# Nanobody interface with an ABC transporter ATP-binding protein

## The starting interface

The starting design is a nanobody (VHH) modelled against the ATP-binding protein of an ABC transporter from Actinomycetes.

Starting nanobody: QVQLVESGGGLVQAGGSLRLSCAASGYTFSLDAMGWFRQAPGKEREGVAAMVLLISLELYADSVKGRFTISRDKGKNTVYLQMDSLKPEDTATYYCAAALWYRNGKGMDHWGQGTQVTVSS

Target: MSIIASHISYSIGHNTILSDISLNAQSGDFIALTGPSGCGKTTLLSILGLLIRPEKGEVKINHRGSWSAENRRSFWRDRAAFIYQDYGVIDDESIAYNITLSHSKKVLNPSTPTGAKLHKILGSVGLDKMATLKAAVLSGGEKQRVGIARALWKDAKYIFADEPTASLDLANKELLLGLLQEATRNGSCVIVATHDDFLIQHCTKHLDLSQNTHLA

All structures and effects on binding described here come from computation, not experiment. Numbering runs sequentially along each chain and follows no antibody scheme.

In the binder's CDR1, Asp32 forms a salt bridge with target Arg72. CDR2 lays Val52, Leu54 and Ile55 on a hydrophobic patch made of target Leu51, Trp76, Phe82, Tyr84 and Tyr87. In CDR3, Trp101 sits among target Ile52, Arg53, Trp67 and Arg72, flanked by backbone hydrogen bonds from binder Leu100 and Tyr102. The loop continues toward target Tyr10 and Glu55.

## CDR1 and the CDR3 loop

Round 1 makes the substitutions Asp32→Glu/Tyr102→Ser, and the variant is predicted to bind worse than the starting design. Originally these positions hold the salt bridge to target Arg72 and a backbone hydrogen bond to target Arg53. The variant cannot be placed reliably, so its contacts are unknown.

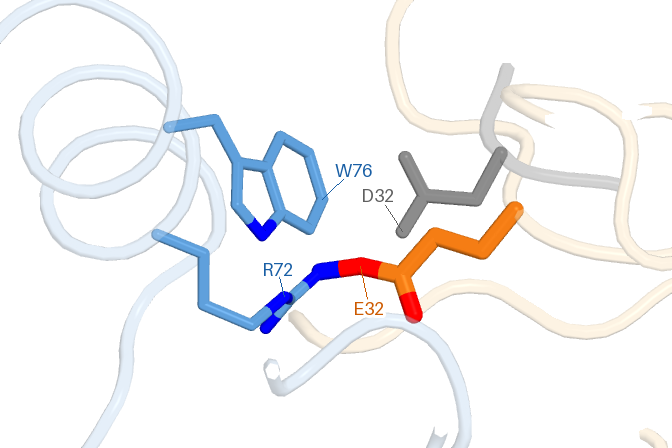
Asp32→Glu near target Arg72 and Trp76, with the old side chain in gray, the new one in orange and target residues in blue. In every panel, a dashed line is a polar contact in that particular model; the description keeps to bonds found in a majority of the models.

In round 2, Asp32→Tyr/Asn104→Phe is expected to reduce affinity. Binder Asn104 hydrogen-bonds to target Tyr10, Ser11 and Glu55, and a phenyl ring cannot replace its polar side chain. With both positions changed and no dependable pose, however, the cause stays open.

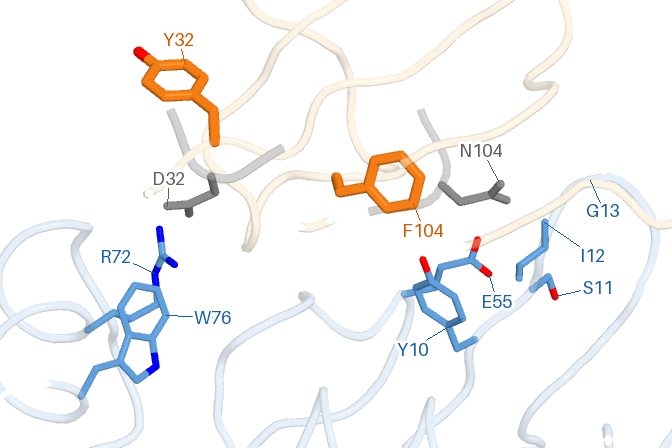
Asp32→Tyr/Asn104→Phe laid onto the earlier pose, with target Tyr10, Ser11, Glu55 and Arg72.

Round 3 tries Asp32→Val alone, which is also predicted to bind worse. Valine cannot form the salt bridge, but the pose is again too uncertain to show whether charge, polarity or shape matters. The starting design remains the parent sequence.

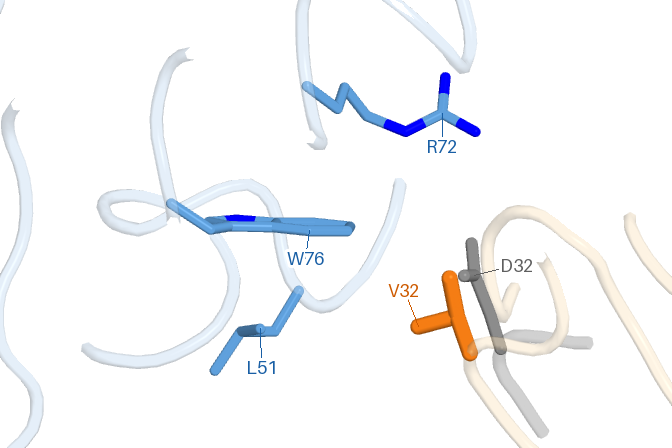
Asp32→Val beside target Leu51, Arg72 and Trp76.

Tyr102→Phe/Gly105→Phe, in round 4, is expected to enhance affinity greatly. Binder Phe102 keeps the backbone bond to target Arg53 and now rests against target Ile52, while Phe105 reaches target Ile12 where glycine had no lasting contact. Binder Arg103 takes over the bond to target Tyr10 from Asn104, which also loses target Ser11. Added hydrophobic contact plausibly explains the gain, though neither substitution is tested alone. Both enter the parent sequence.

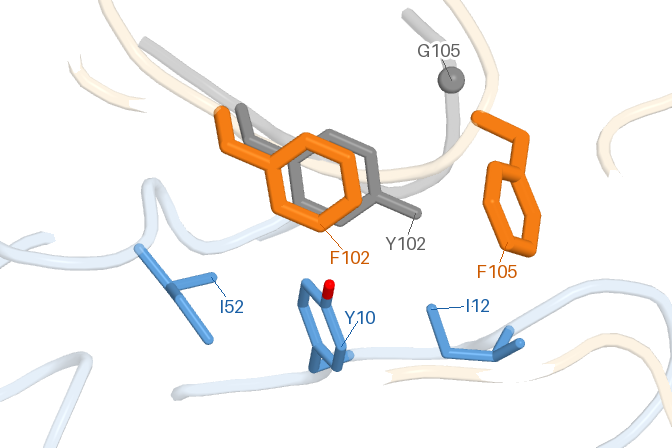
Tyr102→Phe/Gly105→Phe with target Tyr10, Ile12 and Ile52.

With Asp32→Asn in round 5, the nanobody is predicted to bind better, and the substitution is kept. In the parent sequence, aspartate pairs with target Arg72 and Arg73, whereas asparagine only grazes target Leu51 and Trp76. Elsewhere, binder Trp101 gains contact with target Leu50, and Asn104 with target Glu55. The salt bridges thus seem dispensable here. A small, neutral, polar residue may cost less to bury than aspartate and fit better than valine, although valine was tried in a different background.

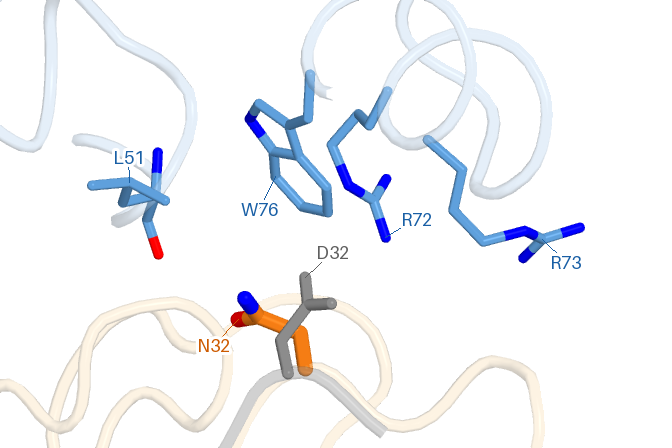
Asp32→Asn among target Leu51, Arg72, Arg73 and Trp76.

## CDR2 on the hydrophobic patch

Round 6 introduces Ile55→Thr, which is expected to reduce affinity sharply. Isoleucine touches target Leu51, Phe82 and Tyr84, but threonine retains only Tyr84. The smaller, more polar side chain probably leaves this nonpolar surface poorly covered.

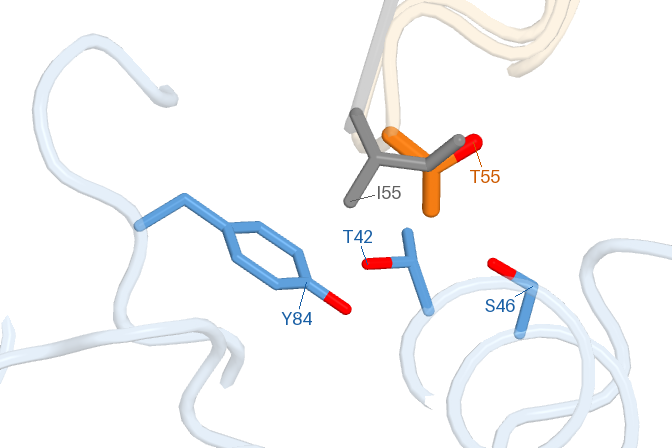
Ile55→Thr, with the old binder laid onto the new pose, near target Thr42, Ser46 and Tyr84.

## CDR3 around target Arg53

The round 7 variant, Trp101→Gly/Arg103→Thr, is predicted to bind far worse. Tryptophan hydrogen-bonds to the backbone of target Leu50 and nestles among Leu50, Ile52, Arg53, Trp67 and Arg72; glycine merely brushes Arg53. Binder Thr103 loses the bond to target Tyr10 and the contact with Glu55. The nanobody also shifts, and CDR2 loses contacts with target Trp76 and Phe82, suggesting that this stretch of CDR3 anchors the whole pose.

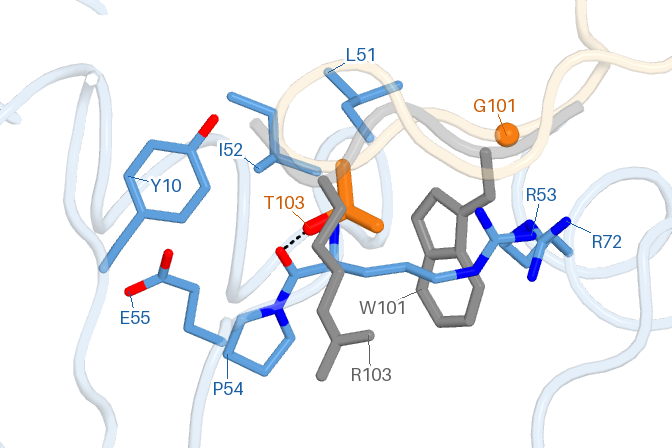
Trp101→Gly/Arg103→Thr with target Tyr10, Ile52, Arg53, Glu55 and Arg72.

Round 8 tests Trp101→Phe alone, and a large drop in affinity is expected. Phenylalanine keeps contact only with target Arg53 and Arg72, and it has no ring NH to donate to target Leu50. Binder Leu100 also loses its backbone bond to Arg72. The site appears to need the size and hydrogen bonding of an indole.

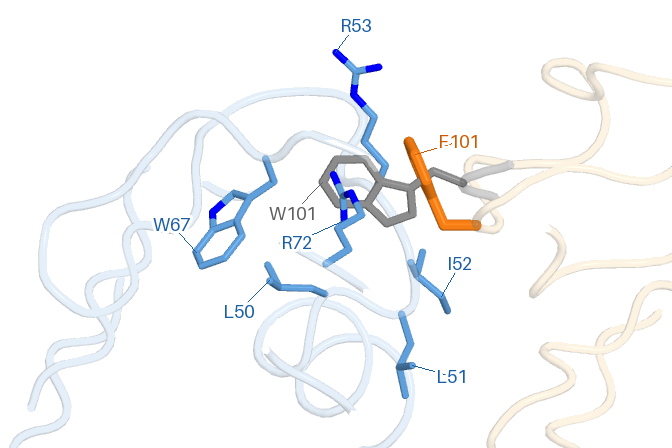
Trp101→Phe among target Leu50, Ile52, Arg53, Trp67 and Arg72.

Phe102→Glu, in round 9, is predicted to bind far worse. Phenylalanine pairs its backbone with that of target Arg53, while the variant has no trustworthy pose. Glutamate could in principle make the same bond, so the likelier problem is a charge replacing a ring beside the nonpolar target Ile52.

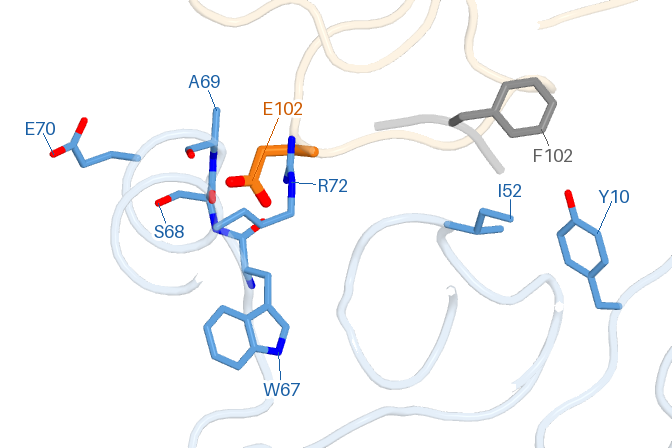
Phe102→Glu laid onto the earlier pose, near target Ile52, Trp67, Glu70 and Arg72.

In round 10, Leu100→Asn/Arg103→Gly leaves predicted binding about the same. The backbone bonds to target Arg72 and Tyr10 both survive. Removing binder Arg103 sacrifices packing on target Arg53 and Glu55 but also takes a positive charge away from Arg53, and these effects may cancel. The parent sequence stays as it is.

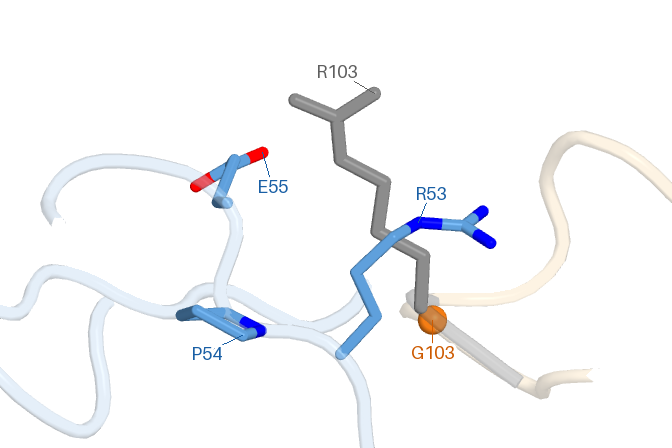
Arg103→Gly beside target Arg53, Pro54 and Glu55.

## The CDR2 and CDR3 contact surfaces

Round 11 combines Glu58→Pro/Asn104→Gly and is expected to enhance affinity. Binder position 58 makes no steady contact before or after. Gly104 gives up asparagine's bonds to target Ser11 and Glu55 and takes over the backbone bond to Tyr10 from binder Arg103. Binder Asn32, Leu57 and Phe102 settle against target Trp76, Thr42 and Ile52, respectively, while Phe105 leaves target Ile12. Proline may stiffen CDR2 and glycine may ease a turn in CDR3, but their effects cannot be separated. Both are carried forward.

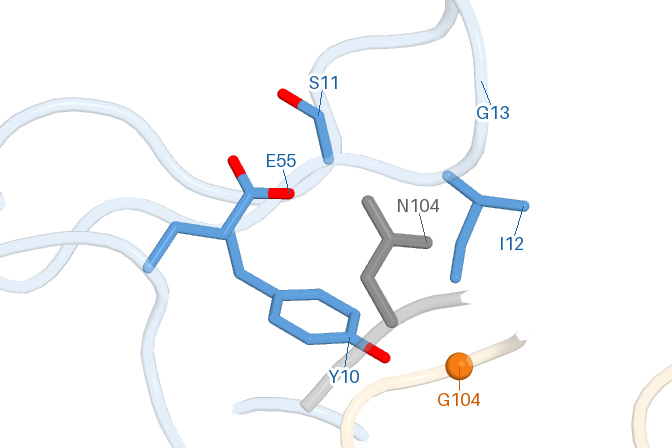
Asn104→Gly near target Tyr10, Ser11, Ile12 and Glu55.

Leu54→Phe, in round 12, is predicted to bind worse than the new parent sequence. Leucine contacts target Leu51, Trp76, Phe82 and Tyr87, and phenylalanine keeps all but Tyr87. The larger, flat ring seems a poorer match for the shape of the patch.

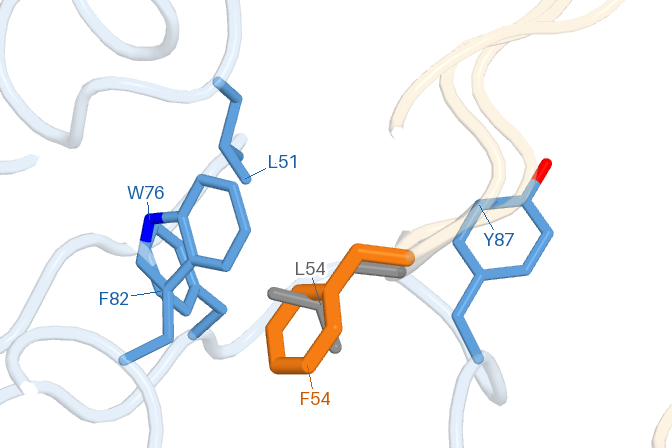
Leu54→Phe with target Leu51, Trp76, Phe82 and Tyr87.

For Phe29→Tyr/Leu54→Val in round 13, the expectation is reduced affinity. Binder Tyr29 keeps its contact with target Arg73 and adds a backbone bond to it, but Val54 reaches only target Trp76. Binder Asn32, Leu57 and Leu59 lose contacts too. Valine's shorter reach is a plausible cause, though it is not tested alone.

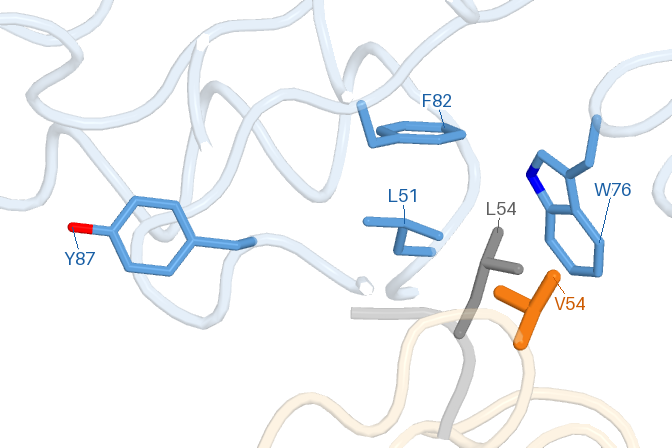
Leu54→Val with target Leu51, Trp76, Phe82 and Tyr87.

Round 14 makes Arg103→Val, which is predicted to bind worse. Valine still touches target Arg53 and Glu55 and removes the like-charge pairing, while binder Asn32 loses target Trp76. These contacts do not clearly explain the result, especially as glycine is tolerated here in the round 10 variant.

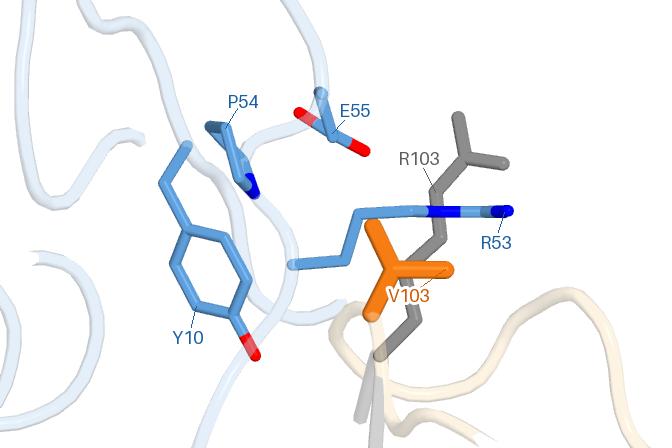
Arg103→Val near target Tyr10, Arg53, Pro54 and Glu55.

In round 15, Trp101→Phe/Arg103→Thr is expected to reduce affinity. Binder Thr103 gains a hydrogen bond to target Arg53 but loses Glu55. Phe101 retains much of tryptophan's packing, yet lacks the contact with target Trp67 and the bond to Leu50. Together with round 8, this points to the missing indole as a likely cause.

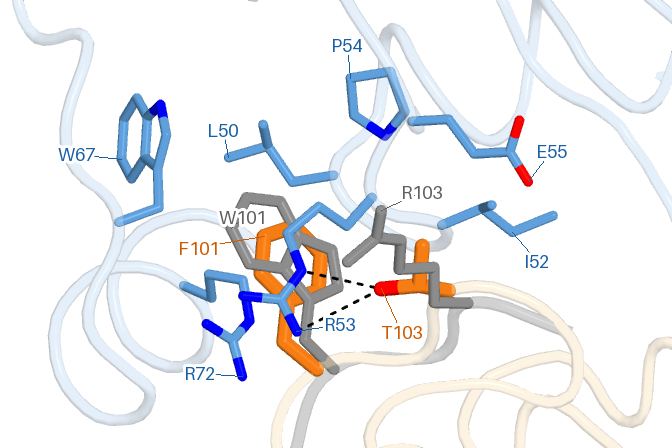
Trp101→Phe/Arg103→Thr among target Leu50, Arg53, Glu55, Trp67 and Arg72.

## The whole interface

The best design is the parent sequence from round 11, carrying Asp32→Asn/Glu58→Pro/Tyr102→Phe/Asn104→Gly/Gly105→Phe. It is predicted to bind far better than the starting design, and its interface is modelled with confidence.

Final nanobody: QVQLVESGGGLVQAGGSLRLSCAASGYTFSLNAMGWFRQAPGKEREGVAAMVLLISLPLYADSVKGRFTISRDKGKNTVYLQMDSLKPEDTATYYCAAALWFRGFKGMDHWGQGTQVTVSS

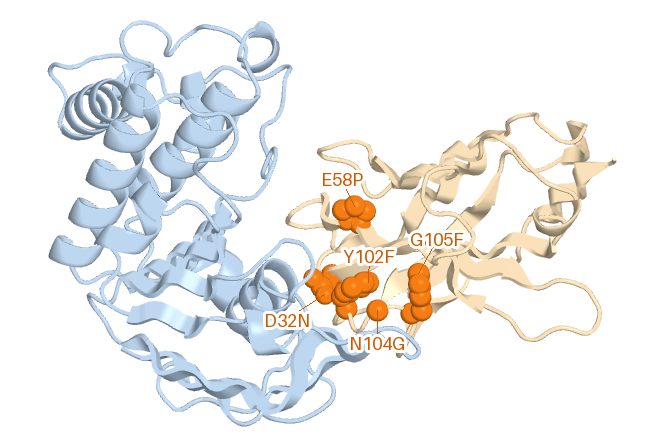
The final complex, with the target in pale blue, the binder in pale orange and side chains that differ from the start as orange spheres.

The predictions favor a binder anchored by both CDR3 and CDR2. In CDR3, that means tryptophan at 101, bonded to target Leu50 and packed against Trp67 and Arg72, and phenylalanine at 102 against target Ile52. Binder positions 100, 102 and 104 supply backbone bonds to target Arg72, Arg53 and Tyr10. In CDR2, the aliphatic Leu54 and Ile55 suit the patch around target Leu51 and Phe82. At binder position 32, neutral asparagine is preferred to aspartate despite the nearby arginines. Pro58, Phe102, Gly104 and Phe105 are favored as parts of paired substitutions, so their separate gains are unknown.

The predictions argue against shrinking Trp101, placing an acid at 102, making 55 small and polar, or resizing Leu54. Removing the like charge at 103 brings no predicted gain in any variant tried.